Interviewer: The target is a DUF2493 domain-containing protein from Actinomycetes: MRILVTGSRAWQDVDAIVDALDEAYFGSQCQEPVTVVHGGCPDGADIMAAAWIRRTRDAGWAITEERHPADWQKHGKAAGFRRNAEMVDAGADLCLAFINPCSKRGCPDPQPHGSHGASHTADLAEKAGIPVRRFPARDTRGGDAA

The starting design is a 65-residue minibinder: NPMKDKMEKLMYNIKKGKNVAREVIKIVIKEAKKSLKEMEKDPKANKKDYDDMKELLKELEKSLQ

Folding the sequences together gives this model.
Amino acid sequence: MRILVTGSRAWQDVDAIVDALDEAYFGSQCQEPVTVVHGGCPDGADIMAAAWIRRTRDAGWAITEERHPADWQKHGKAAGFRRNAEMVDAGADLCLAFINPCSKRGCPDPQPHGSHGASHTADLAEKAGIPVRRFPARDTRGGDAA
Amino acid sequence: NPMKDKMEKLMYNIKKGKNVAREVIKIVIKEAKKSLKEMEKDPKANKKDYDDMKELLKELEKSLQ
């Protein structure tokens, strides 16, 4: 089972990361192998996923970590988007996307901090037929549709 | 103590109502029983960890009922 984590470098809600990963991991009928895939960023959702992996592995649970760091030296400004495509092309059974809403008023963010990069990966995953869960969760109230 | 930590994390997710696979619970129960048996033979084993793990084992077994 492959779980793709993507999210804002500005993501702060550690409990959302932990809860989503715990749910995906312990709800799996497939105990091994479980691989958590992320971009290896030193901030935000990626570092929180890495911390969850380390803590869960230290508690004796089997998890493989797969990192896809962007190669800024080779690809410059395009490195992040190329890395996002690589992660999706490697395949996943589930994508967890932790996307900050744009906090700047009336401005398309020209600096992709937060939602822009994570939205890209989530959109690519959807196009590839990968189930995507977005956070913060939109209030859909699934039972309301019944 | 990795075995105690493993049991605590599993039991936490069970109590939170996560859909935890029964086969995972059965495997951890087996591992815990083996670890507890080894701790009984070890005079340096931490008594608090032993007592905590015995309580966690009871909770895990109850969760399969």
């Amino acid at each position: 089972m492959r779980i793709l984590v993507t999210g804002s470098r500005a993501w702060q809600d550690v409990d959302a990361i932990v809860d989503a990963l715990d749910e995906a991991y312990f709800g799996s009928q497939c105990q091994e192998p479980v691989t958590v895939v992320h971009g290896g960023c030193p901030d935000g959702a990626d570092i929180m996923a890495a911390a969850w992996i380390r803590r869960t592995r230290d508690a004796g649970w089997a998890i493989t970590e797969e990192r896809h760091p962007a190669d800024w030296q080779k690809h410059g400004k395009a490195a992040g988007f190329r890395r996002n495509a690589e992660m999706v092309d490697a395949g996943a059974d589930l994508c967890l996307a932790f996307i900050n809403p744009c906090s700047k008023r009336g401005c398309p963010d020209p600096q992709p901090h937060g939602s822009h990069g994570a939205s890209h990966t989530a959109d690519l995953a959807e196009k590839a037929g990968i189930p995507v869960r977005r956070f913060p969760a939109r209030d859909t109230r699934g039972g309301d549709a019944a | 103590n990795p075995m105690k930590d493993k049991m605590e994390k599993l039991m936490y997710n069970i109590k939170k109502g996560k859909n935890v696979a029964r086969e995972v619970i059965k495997i951890v129960i087996k591992e815990a029983k083996k670890s507890l048996k080894e701790m009984e033979k070890d005079p340096k084993a931490n008594k608090k960890d032993y007592d905590d793990m015995k309580e966690l084992l009871k909770e895990l077994e109850k969760s399969l009922q």

Where do they meet?

Designer: On a target surface with two aromatic residues, Phe26 and Trp61, flanked by acidic Asp19, Asp22 and Glu23 and by Ala59 and Gly60, where a helix ends. The binder covers it with its first two helices and the loop between them. All structures and binding effects here are computed, not measured.

Interviewer: Take the start as the parent sequence, until a mutant beats it. Is swapping binder Asn13 to Tyr worth it?

Designer: Probably not; binding is predicted to fall sharply. Asn13, in the first helix, rests against target Asp22 and Phe26. The mutant has no reliable placement, perhaps because the ring needs too much room.

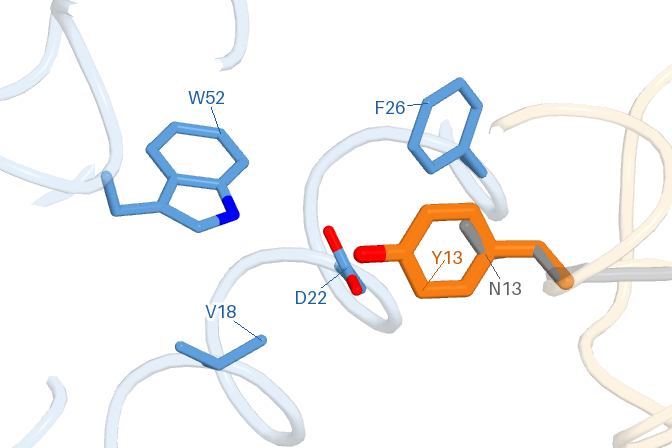
Asn13 to Tyr on the parent's pose near target Asp22 and Phe26, with the old side chain gray, the new one orange and target residues blue. Dashes in these pictures mark polar contacts in a single prediction; the text goes by what most predictions agree on, which may be fewer bonds.

Interviewer: Rate binder Leu10 to Trp as positive, negative or null for affinity.

Designer: Null, by prediction, so the parent sequence stays. Leu10 reaches from the first helix to target Phe26 and Trp61. With tryptophan, the binder sits differently and the new ring finds no lasting partner. The contacts don't explain why that costs nothing.

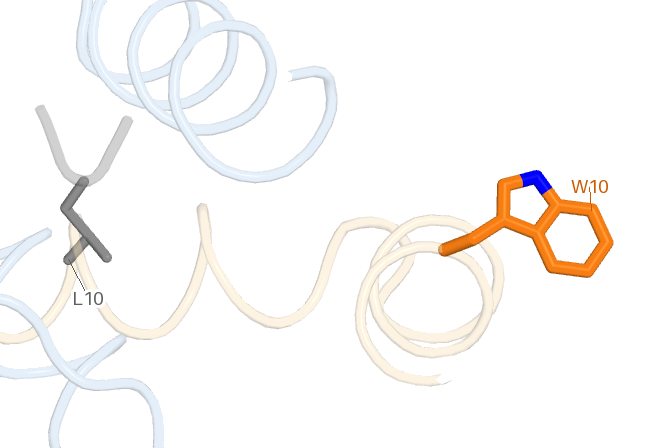
Leu10 to Trp, with the old binder laid onto the new pose and no target residue near enough to draw.

Interviewer: Does Lys6 to Ala make this a weaker binder?

Designer: Yes, far weaker in the prediction. Lys6, on the first helix, lies against target Gly60 and Trp61, and its backbone hydrogen-bonds to that of target Ala59. The mutant's pose is uncertain, which suggests the long side chain helps seat the helix.

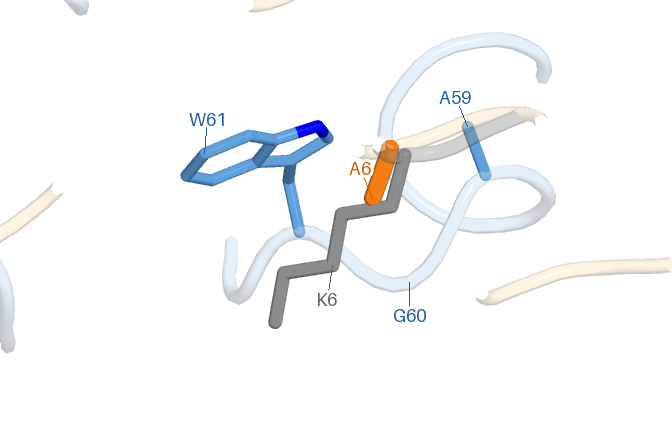
Lys6 to Ala on the parent's pose, beside target Ala59, Gly60 and Trp61.

Interviewer: Are binder Lys6 to Leu, Asn13 to Tyr and Val24 to Thr worth making together?

Designer: Probably not; a large loss is predicted, with no dependable pose. Val24, in the second helix, touches target Gln31 and Trp61, and threonine is more polar. The swaps can't be separated here, though Tyr13 is damaging alone.

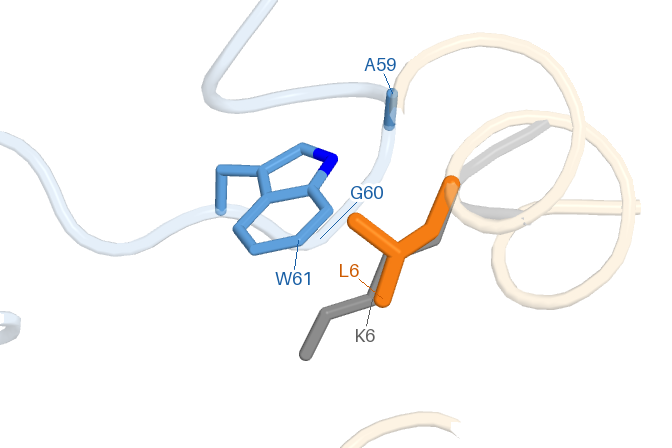
Lys6 to Leu on the parent's pose, near target Ala59, Gly60 and Trp61.

Interviewer: Is binder Asp5 to Asn positive, negative or null?

Designer: Negative is the prediction. Asp5, in the first helix, leans on target Ala59. Asparagine keeps the shape and drops the charge, yet the mutant can't be placed reliably. That contact offers no clear reason.

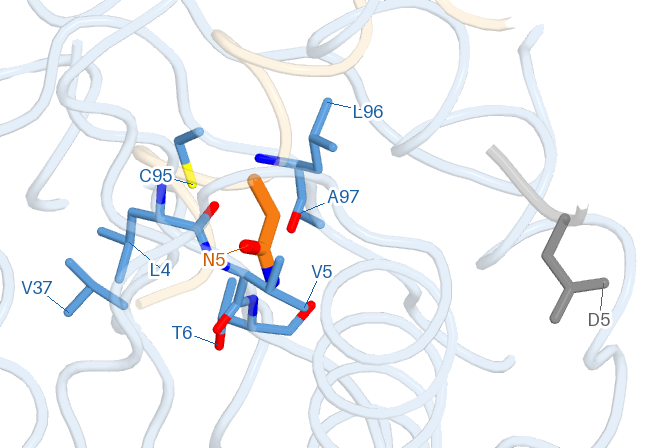
Asp5 to Asn on the parent's pose, with target residues including Leu4, Val37 and Leu96.

Interviewer: Do Lys6 to Phe, Lys9 to Ile and Asn13 to Tyr together weaken the binder?

Designer: Yes, a steep drop is expected. Lys9, also in the first helix, forms a salt bridge with target Asp22 and touches target Phe26, Thr56 and Trp61. No convincing pose emerges, and with Tyr13 present, the result says little about the other swaps.

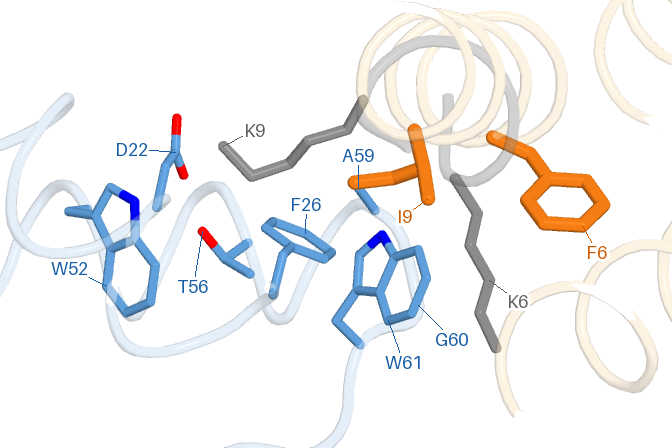
Lys9 to Ile and Lys6 to Phe on the parent's pose, near target Asp22, Phe26 and Trp61.

Interviewer: I'm thinking about Leu10 to Tyr for the binder. Worth it?

Designer: Probably not; predicted binding falls a long way. Leucine touches both target Phe26 and Trp61, while tyrosine leaves the pose unresolved. Size alone can't be the reason, since the larger tryptophan is tolerated in another pose.

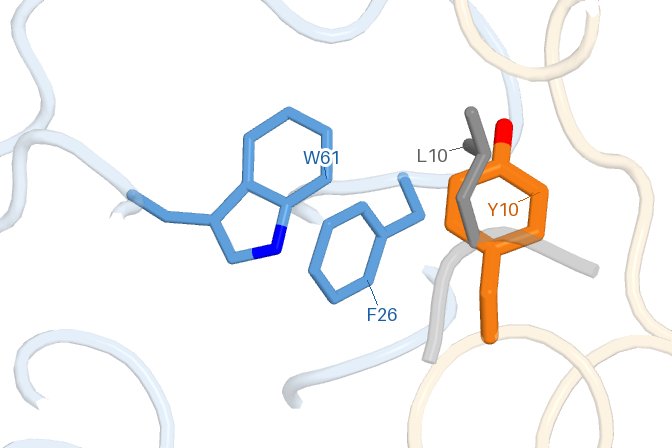
Leu10 to Tyr beside target Phe26 and Trp61.

Interviewer: How would you rate binder Tyr12 to Asp?

Designer: Strongly negative, as modelled. Tyr12, in the first helix, only grazes target Asp22, but the mutant has no trustworthy pose. A negative charge so near that acid may be repelled.

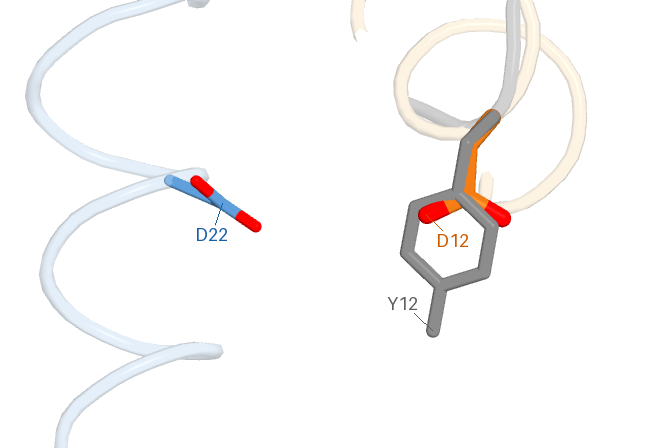
Tyr12 to Asp on the parent's pose, near target Asp22.

Interviewer: Does Lys6 to Phe alone weaken the binder?

Designer: Yes, it is predicted to be much weaker, with its placement uncertain. Like alanine, a rigid ring seems unable to replace lysine's flexible, charged chain beside target Gly60 and Trp61.

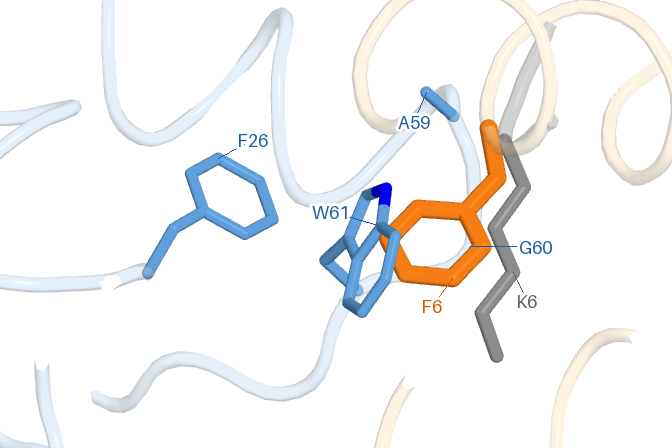
Lys6 to Phe on the parent's pose, near target Phe26, Gly60 and Trp61.

Interviewer: Is binder Lys9 to Ile worth it alone?

Designer: Probably, yes. A gain in binding is predicted, and this becomes the parent sequence. Isoleucine gives up the salt bridge to target Asp22 and sits against target Phe26 and Arg55. Binder Asn13 gains a hydrogen bond to that aspartate, while binder Lys6 loses its backbone bond to target Ala59. A compact hydrophobic group may suit the aromatic surface better, a benefit hidden in the earlier combination.

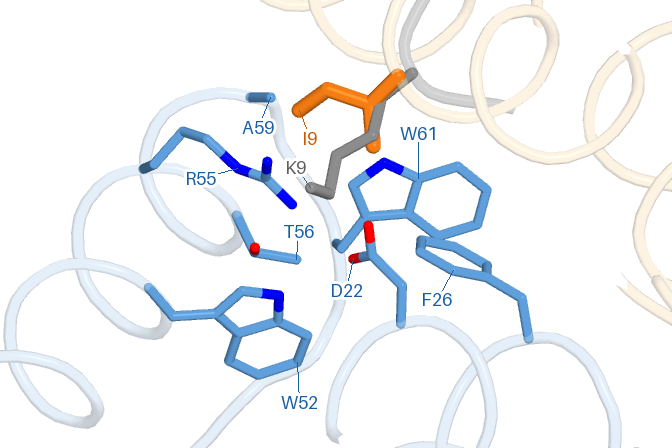
Lys9 to Ile among target Asp22, Phe26, Arg55 and Trp61.

Interviewer: Rate binder Ile27 to Arg for affinity.

Designer: Strongly positive in the prediction, so it joins Ile9 in the parent sequence. Ile27, in the second helix, has no stable contact, whereas arginine brushes target Gln31 and Trp61. Binder Lys6 now touches target Ala59, binder Ile9 reaches target Trp61, and binder Lys18 pairs with target Glu23. Hydrogen bonds from binder Asn13 and Ala21 go. Positive charge may suit this acidic site, though such light contact doesn't explain the size of the gain.

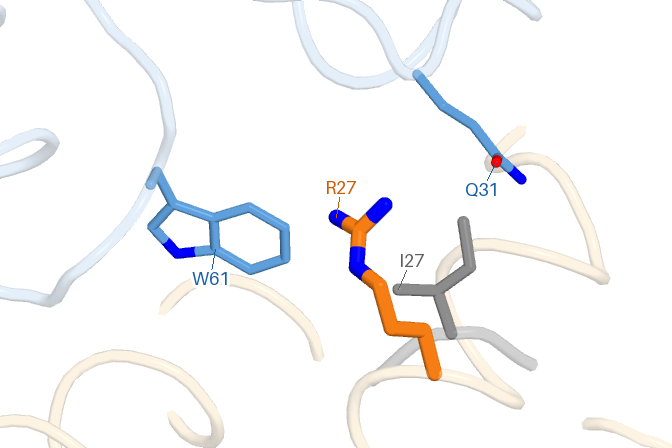
Ile27 to Arg near target Gln31 and Trp61.

Interviewer: Does Lys6 to His make that a weaker binder?

Designer: Yes, weaker, as computed. Lysine here hydrogen-bonds to the backbone of target Gly60. Histidine bonds instead to target Trp61 and the backbone of target Ala59. Those bonds apparently don't make up for lysine's reach or charge.

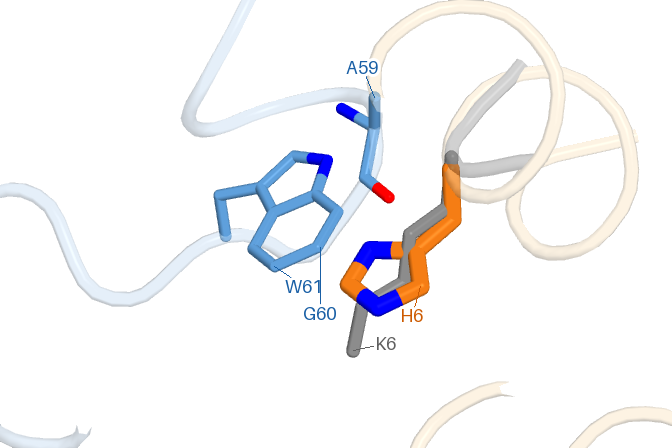
Lys6 to His beside target Ala59, Gly60 and Trp61.

Interviewer: Would binder Asn19 to Lys be worthwhile?

Designer: Probably not; binding is predicted to fall. This loop asparagine skims target Phe26, Gly27 and Gln29, while lysine settles on that glycine. Binder Lys18 switches its salt bridge from target Glu23 to Asp22. Binder Leu10 gains an aromatic contact, but binder Ile9 and Asn13 each lose one, so the rearrangement may be a poor trade.

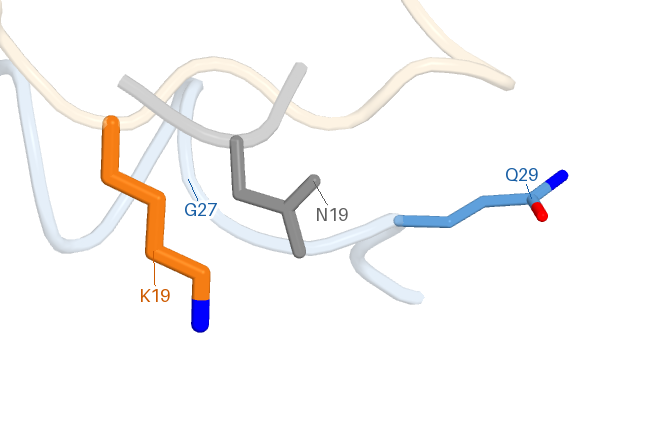
Asn19 to Lys near target Gly27 and Gln29.

Interviewer: Positive, negative or null for binder Arg27 to Pro?

Designer: Negative is expected. Arginine's light contacts with target Gln31 and Trp61 disappear. Proline also removes the charge and tends to distort helices, and either could contribute.

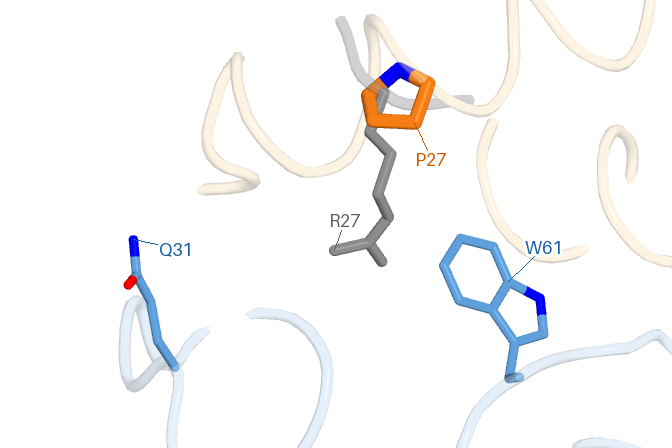
Arg27 to Pro near target Gln31 and Trp61.

Interviewer: Do Asp5 to Leu, Asn13 to Phe and Asn19 to Glu weaken the binder?

Designer: Yes, greatly, in the prediction, and no pose is credible. The swaps alter the contact with target Ala59, put a ring beside target Asp22 and Phe26, and add an acid near an acidic surface. None can be blamed individually.

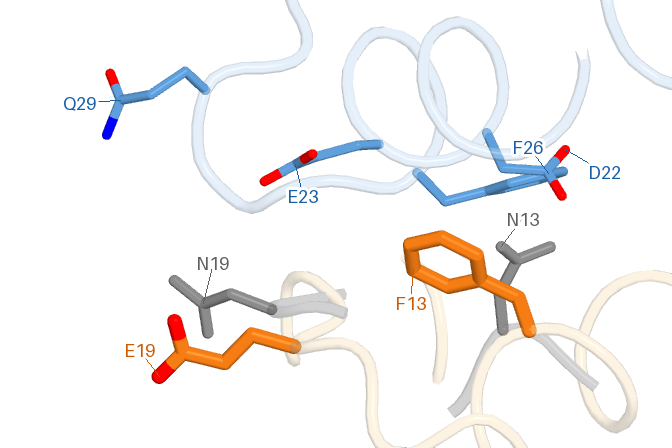
Asn13 to Phe and Asn19 to Glu near target Asp22, Glu23, Phe26 and Gln29.

Interviewer: What about binder Pro2 to Met, Lys18 to Arg and Glu23 to Ser? Worth it?

Designer: Probably, yes. Binding is predicted to improve, and all three enter the parent sequence. At the start of the first helix, proline only grazes target Asp58 and Ala59, while methionine lies against target Ala59 and Gly60. In the loop, arginine keeps the salt bridges to target Asp19 and Glu23 and adds contact with target Asp22. In the second helix, serine removes an acid and a faint contact with target Gln31. Any of them could carry the gain.

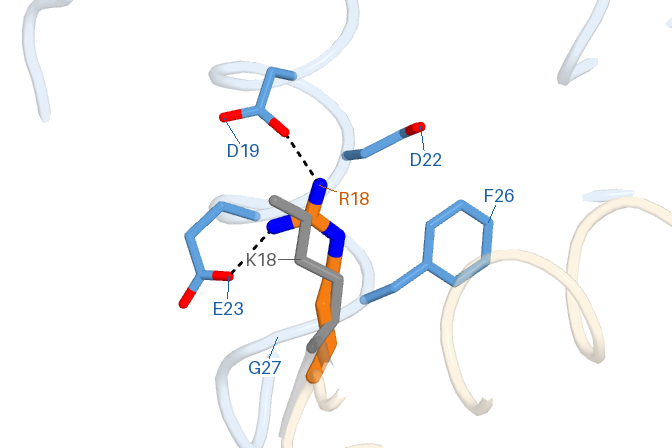
Lys18 to Arg among target Asp19, Asp22 and Glu23.

Interviewer: How does binder Val20 to Glu rate?

Designer: Negative, as modelled. The loop valine rests on target Phe26, whereas glutamate just reaches target Gln29. Binder Arg18 gains a salt bridge to target Asp22, but the lost hydrophobic contact probably matters more.

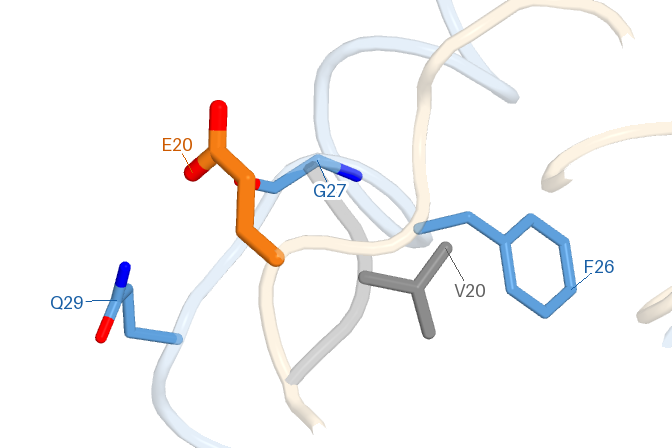
Val20 to Glu near target Phe26, Gly27 and Gln29.

Interviewer: Does Asn13 to Asp weaken the binder?

Designer: Yes, a large loss is predicted. Aspartate loses contact with target Phe26 and puts a like charge beside target Asp22, so repulsion is a likely cause. Binder Lys6 also leaves target Gly60, and binder Ile9 leaves target Trp61. New contacts, including a salt bridge from binder Lys16 to target Asp19, don't compensate.

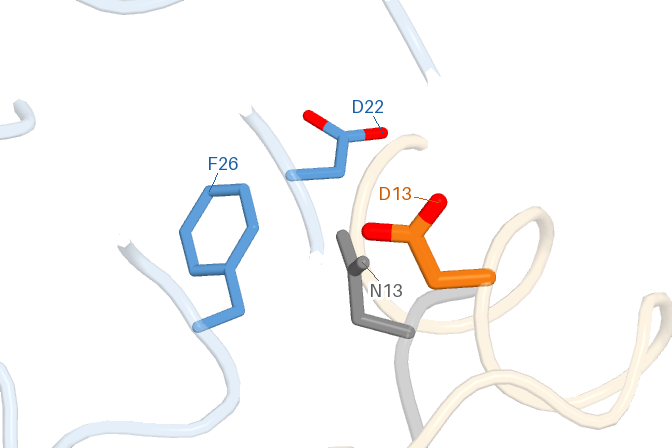
Asn13 to Asp beside target Asp22 and Phe26.

Interviewer: Is binder Lys6 to Tyr worth making?

Designer: Probably not; predicted binding drops heavily, and the pose is unclear. Lysine lies along target Trp61 while bonding to the backbone of target Gly60, a combination tyrosine presumably can't reproduce.

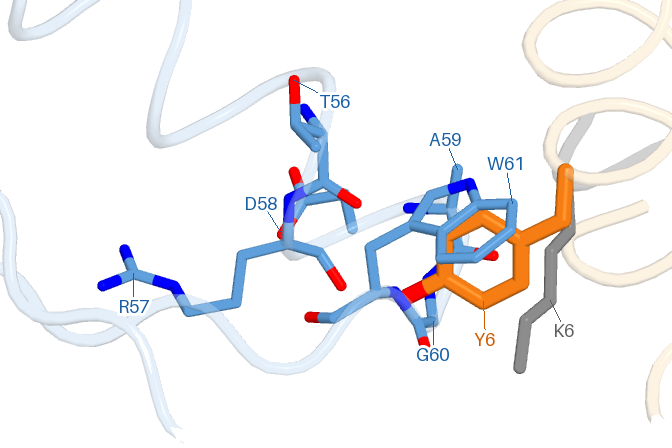
Lys6 to Tyr on the parent's pose, near target Ala59, Gly60 and Trp61.

Interviewer: Which design ranks best overall?

Designer: The one carrying Pro2 to Met, Lys9 to Ile, Lys18 to Arg, Glu23 to Ser and Ile27 to Arg. It has a confidently modelled interface and is predicted to bind far better than the start: NMMKDKMEILMYNIKKGRNVARSVIKRVIKEAKKSLKEMEKDPKANKKDYDDMKELLKELEKSLQ

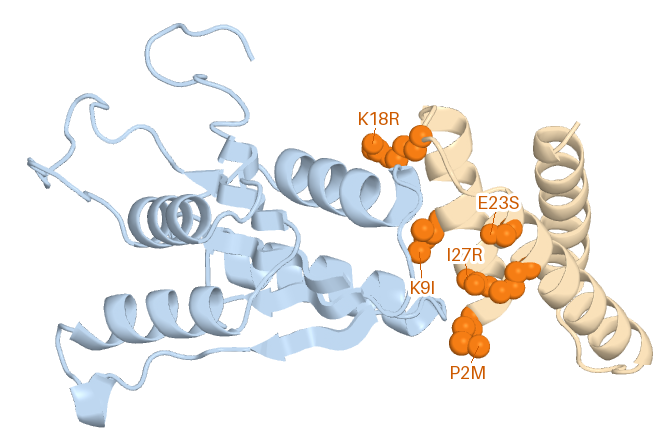
The final complex, with the target pale blue, the binder pale orange and side chains that differ from the start as orange spheres.

Interviewer: So what does this target want from a binder?

Designer: The predictions favor aliphatic side chains over target Phe26 and Trp61, supplied by binder Ile9, Leu10, Val20, Val24 and Val28. Around them, they favor well-placed positive charge: in the best design, binder Arg18 pairs with target Asp19 and Glu23, and binder Arg27 with target Glu32. Binder Met2, Asp5 and Lys6 cover the target's helix end at Ala59 and Gly60, and no replacement tried matches that lysine. Binder position 13 does best with small, neutral asparagine.

They disfavor rings at binder positions 6 and 13, alanine at 6, asparagine at 5, tyrosine at 10, acids at 12, 13 and 20, and proline at 27. Positive charge also needs the right location, since lysine at binder position 19 lowers predicted binding despite the acidic site.